# Nanobody variants against an integration host factor-like domain

The target is the integration host factor-like helix-two turn-helix domain-containing protein from an Actinomycetota bacterium.

Target sequence, numbered sequentially as shown: MASAPTTRKTRELLLAEASKLRGQISEMLAEIADEKFSLDDLLNRRQDQVLAQIYVVKVLEKFSKIGKVRAREGLDALHIAHKHRFGDLNAEQANVLLREFKQ

Starting nanobody, numbered the same way: QVQLVESGGGLVQAGGSLRLSCAASGSTVSNLHFGWYRQAPGKERELVAAISKYRGKTYYADSVKGRFTISRDNAKNTVYLQMNSLKPEDTAVYYCAARRSDSDTDYWGQGTQVTVSS

Predicted complex (target, then binder):
């Protein structure tokens, strides 16, 4: 194809995909708040498409044993940005997070 | 603007000790979170030890736990890394880094070479 058309339909499709992703993120965060997953499970799956896009602080704060304040203080102490995406965590960062926030 | 200057690196025999210093200016060390990172040739930079502004809570990588101690001297505006029982695998350039709360940007020192001979 000589060029991809940038039509109103193409823009509408991209906006719909963005809206779908936001909904999937909201649903994932709700499941985390309902204790469907351990932090260890989530860290092992951090590359999963939806989970990978979520900020690390938003994942951590949904755990009732952690909460908003402890999540932020722990990330600061470990030199991990609050808006670091979960899928961008390397193996060492995942390990330090698990050790810091495990019970 | 925060500036960090490391010192204390050098050549040491395995089993020996070194103390690294990170002198800060442009902010008091009590307002910052500090980390010591290291990078060996061909490897990714790794966090070795950290000290939080929140009650001085510390973190250590498993590879150095029990051997390295991070500390803060507010009067000298300096952060230290005491390195005991050094091993050849500890050979790396060591960097001091500082971060303000709720920041995604670290201030970095220039690095100091630590070489541990067998």
């Amino acid at each position: 194809m000589a060029s991809a058309p940038t039509t109103r339909k193409t823009r509408e499709l991209l906006l719909a995909e963005a809206s779908k992703l936001r909904g999937q993120i909201s649903e994932m965060l709700a499941e985390i708040a309902d204790e469907k997953f351990s932090l260890d499970d989530l860290l092992n799956r951090r590359q999963d498409q939806v989970l990978a896009q979520i900020y690390v602080v938003k994942v951590l704060e949904k755990f009732s044993k952690i909460g908003k304040v402890r999540a932020r203080e722990g990330l600061d102490a470990l030199h991990i940005a609050h808006k670091h995406r979960f899928g961008d965590l390397n193996a060492e960062q995942a390990n330090v997070l698990l050790r810091e926030f495990k019970q | 603007q925060v500036q960090l200057v490391e010192s204390g690196g050098g050549l040491v025999q395995a089993g020996g000790s070194l103390r690294l210093s990170c002198a800060a200016s442009g902010s008091t060390v009590s307002n910052l979170h500090f980390g010591w990172y290291r990078q060996a040739p061909g490897k990714e930079r790794e966090l070795v030890a950290a000290i939080s502004k929140y009650r001085g809570k510390t973190y250590y990588a498993d590879s150095v736990k029990g051997r390295f101690t991070i500390s803060r001297d507010n009067a000298k505006n300096t952060v230290y890394l005491q390195m005991n029982s050094l091993k050849p695998e500890d050979t790396a350039v060591y960097y001091c880094a500082a971060r303000r709360s709720d920041s995604d940007t670290d201030y970095w020192g220039q690095g100091t070479q630590v070489t541990v001979s067998s």

Structures and effects alike were computed, the effects from interface scores, and nothing here was measured by experiment.

## p.Lys57Leu

The mutation p.Lys57Leu is predicted to make the starting design, the first parent, bind more weakly. Lys57 sits in CDR2 of the binder, where its positive charge forms a salt bridge with the target's Glu100. Leucine has no charge to offer that glutamate, which may account for some of the loss. The model does not place Leu57 with confidence, so its new surroundings cannot be read. The parent is unchanged.

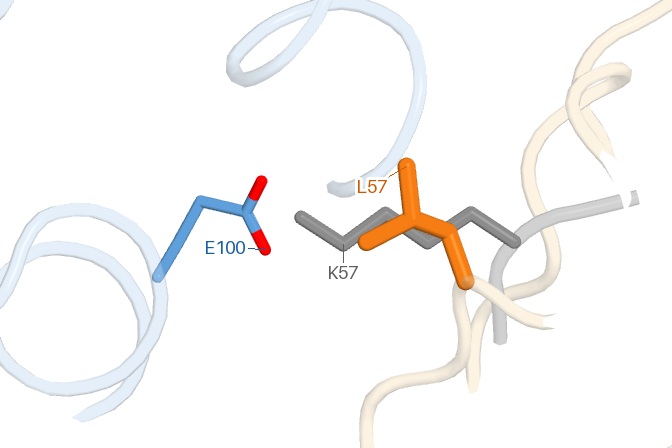
Close-up of p.Lys57Leu, with the old side chain in gray, the new one in orange and the target's Glu100 in blue. Throughout, dashed lines are the polar contacts of just the one model drawn; a bond that most other predictions lack is treated as absent in the text.

## p.Ala98Gly/p.Asp104Gly

This double variant, p.Ala98Gly/p.Asp104Gly, scores below the parent. Both residues belong to CDR3 and have only marginal contacts: Ala98 grazes the target's His79, and Asp104 comes near its Ala81. Glycine strips away both side chains, including the negative charge at 104. Contacts this slight do not explain the result, the new arrangement is uncertain, and the two mutations cannot be told apart. The starting design remains the parent.

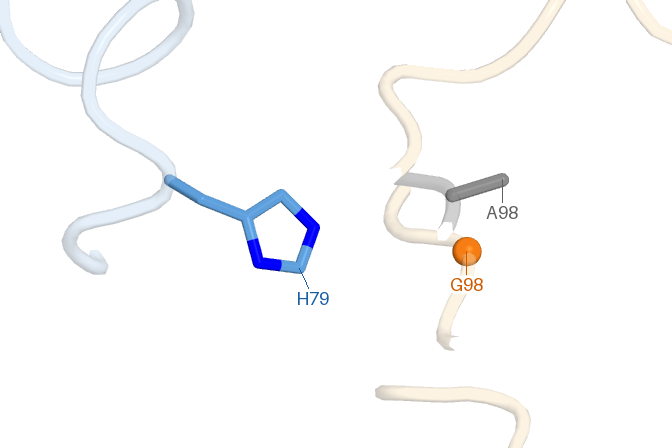
Close-up of p.Ala98Gly, with the target's His79 drawn.

## p.Phe34Asp

p.Phe34Asp is predicted to be deleterious. Phe34, in CDR1, reaches the target through its backbone, which hydrogen-bonds to His79; no contact is listed for its aromatic ring. Since any residue has a backbone, the trouble probably lies in replacing a large, greasy side chain with a small, charged one. That remains an inference, because the variant's pose is not reliable enough to show what becomes of the hydrogen bond. The mutation is not kept.

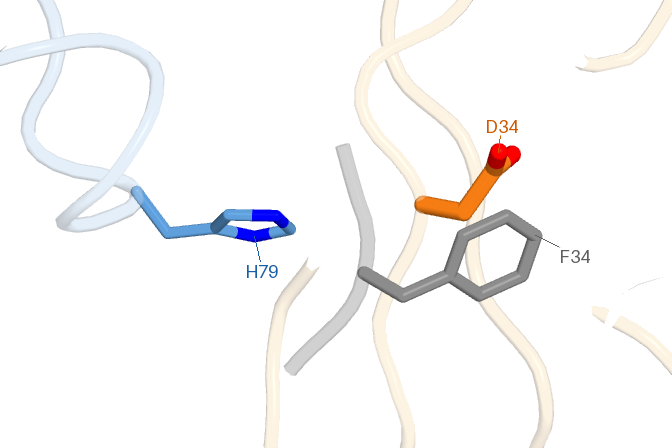
Close-up of p.Phe34Asp, with the target's His79 drawn.

## p.Ser101Arg

With p.Ser101Arg, the nanobody is predicted to bind worse than the parent. Ser101 is a small CDR3 residue at the edge of the target's Asp76. On charge alone, arginine beside an aspartate looks attractive, yet the prediction goes the other way. One possible reason is size, as arginine is far bulkier than serine. The model gives no dependable position for Arg101, so the contacts cannot confirm this. The parent stays as it was.

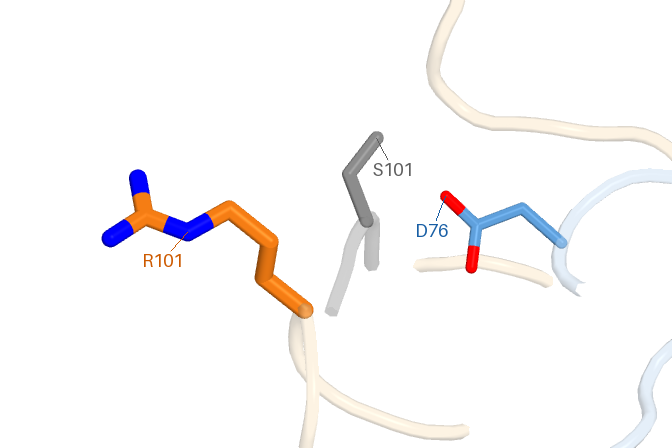
Close-up of p.Ser101Arg, with the target's Asp76 drawn.

## p.Ser103Asp

p.Ser103Asp is predicted to be neutral. Residue 103, in CDR3, skirts the target's Ala81 both before and after the change, so the added charge finds no partner. Other contacts shift. His33 gains a hydrogen bond to Asp76, Lys57 now touches Ala77, and the binder's Arg99 touches Ala81. In exchange, Gly35 loses its backbone hydrogen bond to His79, and Asp102 loses both its backbone hydrogen bond to Asp76 and its hydrogen bond to His82. These gains and losses may roughly cancel. The mutation is not carried forward.

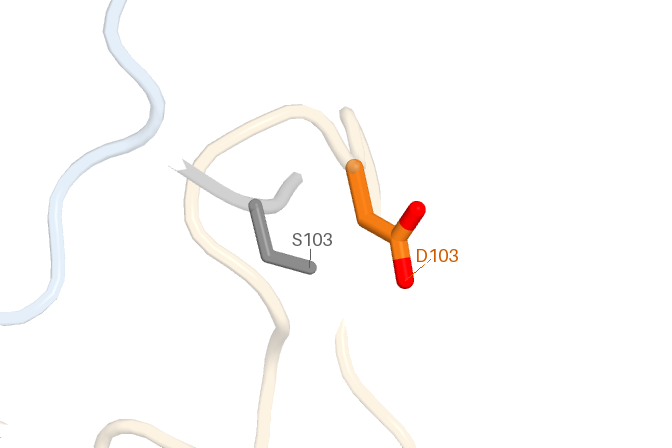
Close-up of p.Ser103Asp, where no target residue is close enough to be drawn.

## p.Asp106Leu

p.Asp106Leu scores above the parent. Position 106 lies late in CDR3 and only skims the target's His79, as aspartate or as leucine. The visible changes are elsewhere: His33 gains a hydrogen bond to Asp76, Tyr37 gains one to His79, and Ala50 now sits against His79. Gly35 loses its backbone hydrogen bond to His79, Ser52 its contact with Ala77, and Tyr54 its hydrogen bond to Asp76. This mixed exchange does not clearly explain the benefit. The variant becomes the new parent, and Leu106 is carried forward.

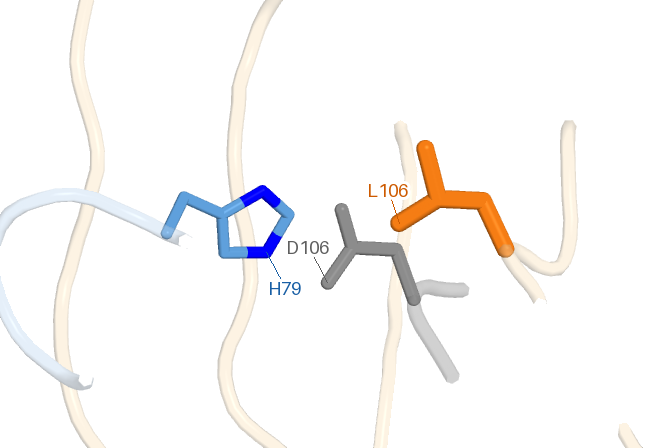
Close-up of p.Asp106Leu, with the target's His79 drawn.

## p.Asp104Ile

Made on the Leu106 parent, p.Asp104Ile is predicted to bind more weakly. Here Asp104 does more than it did in the starting design, hydrogen-bonding to the target's His84 and resting against it. Ile104 only brushes Ala81 and Lys83, and the neighboring Asp102 loses its contact with Lys83. Isoleucine's side chain cannot hydrogen-bond, so the lost polar contact with His84 may contribute. The parent keeps Asp104.

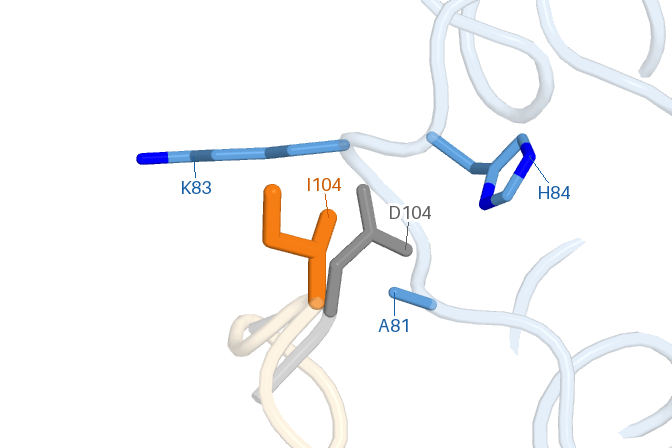
Close-up of p.Asp104Ile, with the target's Ala81, Lys83 and His84 drawn.

## p.Ser52Lys

p.Ser52Lys is predicted to bind far worse than the parent. Ser52, in CDR2, nestles against the target's Asp76. Lysine could in principle pair with that acid, but it is much longer than serine, and a lack of room for it is a reasonable inference. No trustworthy pose emerges for Lys52, so its contacts remain unknown. Ser52 stays in the parent.

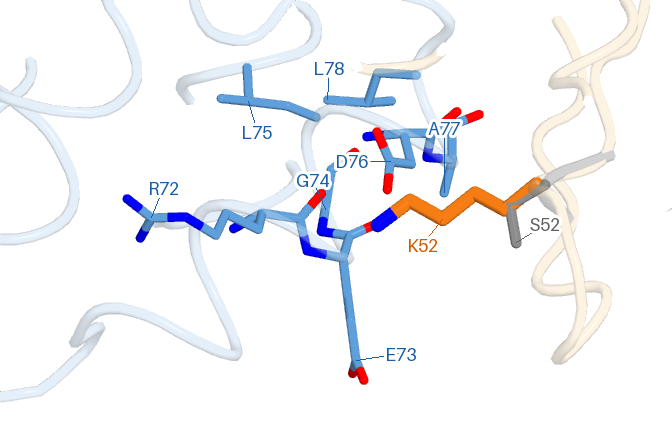
Close-up of p.Ser52Lys, with the variant laid onto the earlier design's pose and the target's Arg72, Glu73, Gly74, Leu75, Asp76, Ala77 and Leu78 drawn.

## p.His33Asn

p.His33Asn is predicted to bind far more tightly than the parent. In CDR1, His33 hydrogen-bonds to the target's Asp76, lies against it, and makes a backbone hydrogen bond to His79. Asn33 keeps all three contacts. Nearby in CDR2, Ser52 regains its contact with Ala77, and Arg55 settles against Glu73. Asparagine is smaller but still polar, which may let it hold Asp76 while its neighbors sit closer. The contacts gained seem modest for so large an effect. This variant is the new parent, carrying Asn33 and Leu106.

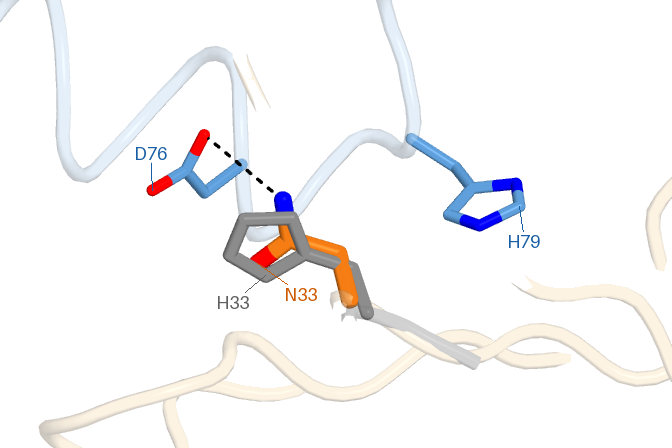
Close-up of p.His33Asn, with the target's Asp76 and His79 drawn.

## p.Arg99Tyr

p.Arg99Tyr, a change to the binder's own Arg99, is predicted to be strongly deleterious. This CDR3 arginine lies against the target's His79. Tyrosine is also large and could meet a histidine through its ring, so the loss suggests that arginine's positive charge matters here. The pose of Tyr99 is too uncertain to test that idea. The parent retains Arg99.

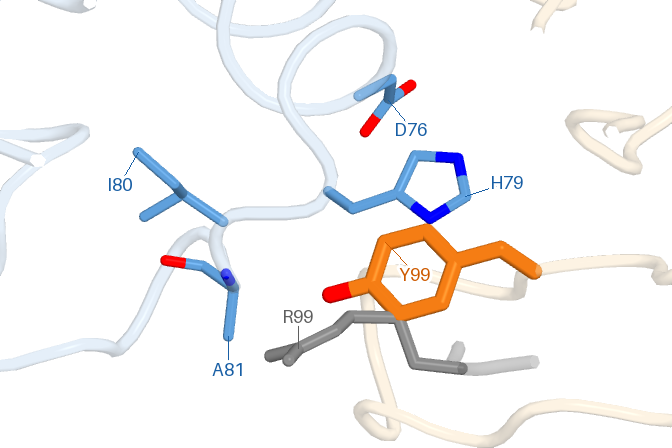
Close-up of p.Arg99Tyr, with the target's Asp76, His79, Ile80 and Ala81 drawn.

## p.Ser52Asp/p.Tyr59Ala

The paired mutations p.Ser52Asp/p.Tyr59Ala score far below the parent. Asp52 touches the target's Asp76 and Ala77, just as Ser52 did. Tyr59 covers Leu78 and Val96, whereas Ala59 reaches only Leu78, and Arg55 loses its contact with Glu73. The missing bulk of the tyrosine is a plausible cause, but the variant cannot separate it from the new charge at 52. Neither mutation is kept.

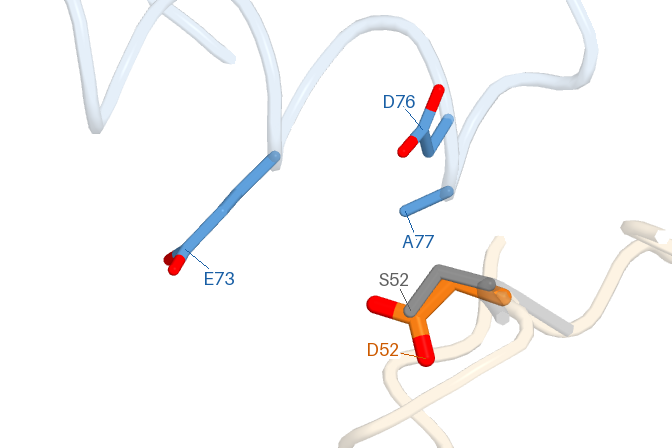
Close-up of p.Ser52Asp, with the target's Glu73, Asp76 and Ala77 drawn.

## p.Lys57Leu/p.Asp104Ile

Here two mutations already seen singly are combined, and p.Lys57Leu/p.Asp104Ile is predicted to bind better than the parent. Lys57 had touched Glu73 and Ala77 and formed its salt bridge with Glu100; Leu57 keeps only Glu73. Asp104 had hydrogen-bonded to His84, while Ile104 just grazes Ala81, Lys83 and His84. Ser52 also loses Ala77, and the binder's Arg99 loses its packing against His79. On contacts alone this looks like a step back, so they do not explain the gain. Each mutation scored worse alone, but on an earlier parent, so either the pairing or the changed background could be responsible. Both are carried forward, alongside Asn33 and Leu106.

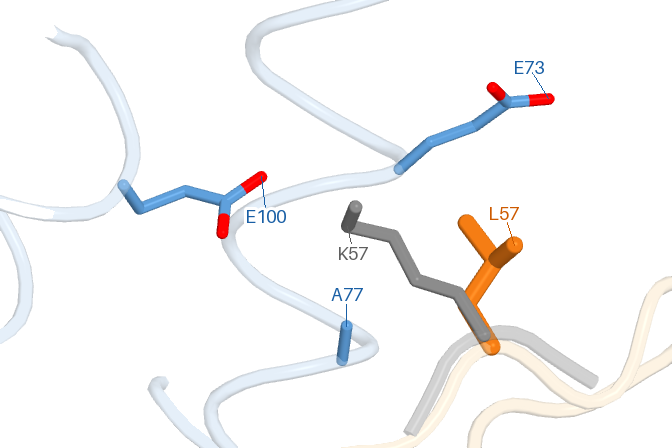
Close-up of p.Lys57Leu, with the target's Glu73, Ala77 and Glu100 drawn.

## p.Ala98Ser/p.Asp102Asn

p.Ala98Ser/p.Asp102Asn is predicted to bind worse than the new parent. Residue 98 stays at the margin of His79 in either form. Asp102, also in CDR3, hydrogen-bonds to the target's His82 and lies against Lys83; Asn102 keeps the lysine contact but loses the hydrogen bond. Losing aspartate's negative charge beside these residues may be what costs, though a share from Ser98 cannot be excluded. The parent is unchanged.

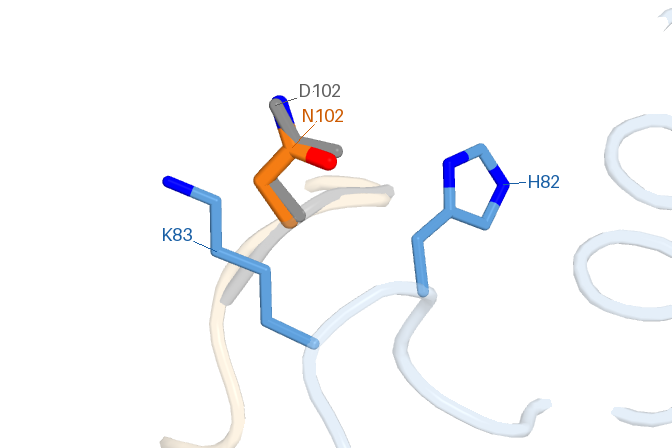
Close-up of p.Asp102Asn, with the target's His82 and Lys83 drawn.

## p.Ser52Thr

p.Ser52Thr scores below the parent. Thr52 keeps Ser52's contact with Asp76 and adds one with Ala77, while Leu47 and the binder's Arg99 both move against His79. Against that, Arg55 and Leu57 lose their contacts with Glu73, and the side chain of Arg99 loses its hydrogen bond to the backbone of His79. Threonine's small extra bulk may be enough to disturb its neighbors. Serine remains at 52.

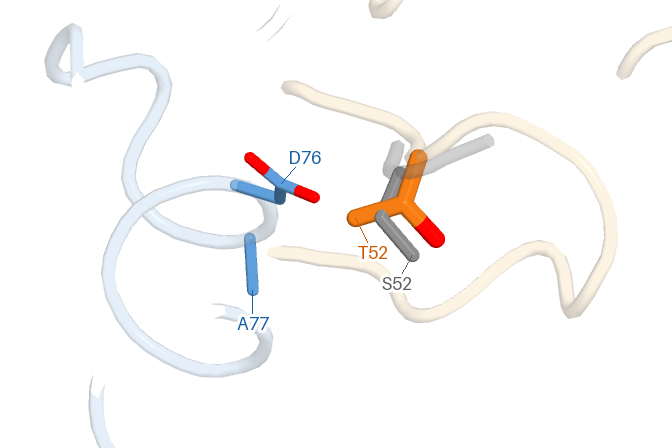
Close-up of p.Ser52Thr, with the target's Asp76 and Ala77 drawn.

## p.Ala50Phe/p.Leu57Arg

p.Ala50Phe/p.Leu57Arg is predicted to bind far more weakly than the parent. Both positions are in CDR2: Ala50 lies just within reach of Ala77 and His79, and Leu57 rests on Glu73. Phenylalanine is much larger than alanine and may not fit. Arginine restores a positive charge near Glu73, without rescuing the variant. Neither new side chain is placed reliably, and their effects cannot be divided. The parent stands.

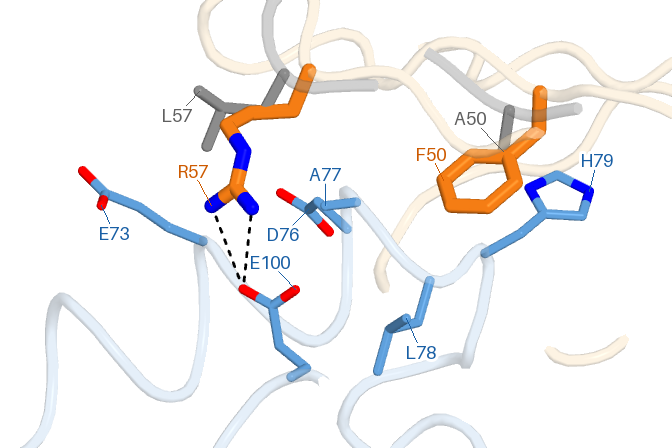
Close-up of p.Ala50Phe/p.Leu57Arg, with the target's Glu73, Asp76, Ala77, Leu78, His79 and Glu100 drawn.

## p.Ala98Asn/p.Ile104Met

p.Ala98Asn/p.Ile104Met is predicted to be highly deleterious. Ala98 skims His79, and Ile104 lightly touches Ala81, Lys83 and His84. Methionine is hydrophobic like isoleucine, whereas asparagine brings polarity and bulk to position 98, so Asn98 may be the more costly change. The variant does not isolate it, and the pose is too unsure to help. Neither mutation is adopted.

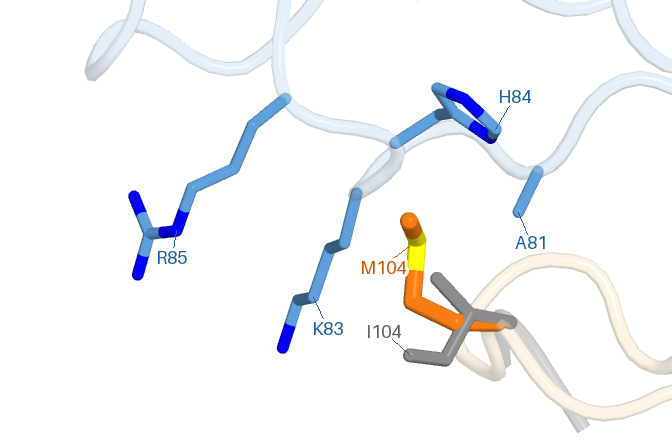
Close-up of p.Ile104Met, with the variant laid onto the earlier design's pose and the target's Ala81, Lys83, His84 and Arg85 drawn.

## The best design

The overall best is the parent carrying p.His33Asn/p.Lys57Leu/p.Asp104Ile/p.Asp106Leu, which is predicted to bind far better than the starting nanobody.

Final sequence: QVQLVESGGGLVQAGGSLRLSCAASGSTVSNLNFGWYRQAPGKERELVAAISKYRGLTYYADSVKGRFTISRDNAKNTVYLQMNSLKPEDTAVYYCAARRSDSITLYWGQGTQVTVSS

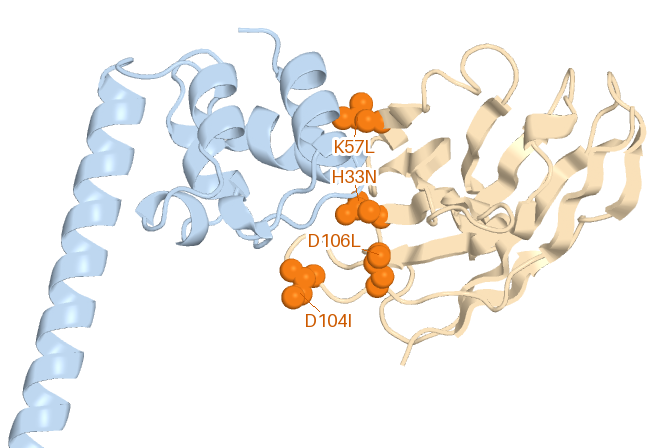
The whole final complex, with the target in pale blue, the binder in pale orange and the side chains that differ from the start as orange spheres.

## What this target wants from a binder

The predictions favor a small polar residue at 33, where asparagine hydrogen-bonds to the target's Asp76. Position 52, beside the same aspartate, favors serine: threonine and lysine both score worse, as does aspartate, though that was tested only together with the loss of Tyr59. Ser101 also hydrogen-bonds to Asp76 in the final model, and a bulky arginine there is disfavored.

Around His79 to Lys83, the binder's Arg99 is worth keeping, since its side chain hydrogen-bonds to the backbone of His79 and tyrosine scores far worse. Asp102 suits His82 and Lys83, with some doubt because its asparagine swap came with a second mutation. Phe34 is better left aromatic than made acidic.

At the helical edge, Tyr59 provides a broad surface for Leu78 and Val96, and Arg55 pairs with the acidic Glu73. Asp62 forms a salt bridge with the target's Arg99, while the binder's Lys65 sits near that arginine with a like charge, so a neutral or acidic residue there is an untested idea.

Leucine is favored over aspartate at 106. Leu57 and Ile104 are favored only as a pair in the later background, so neither is a rule by itself. Positions 50 and 98 are best left as alanine for now, as every change there scores worse, though always alongside another mutation. Overall, the predictions caution against bulk next to Asp76, even when its charge looks complementary.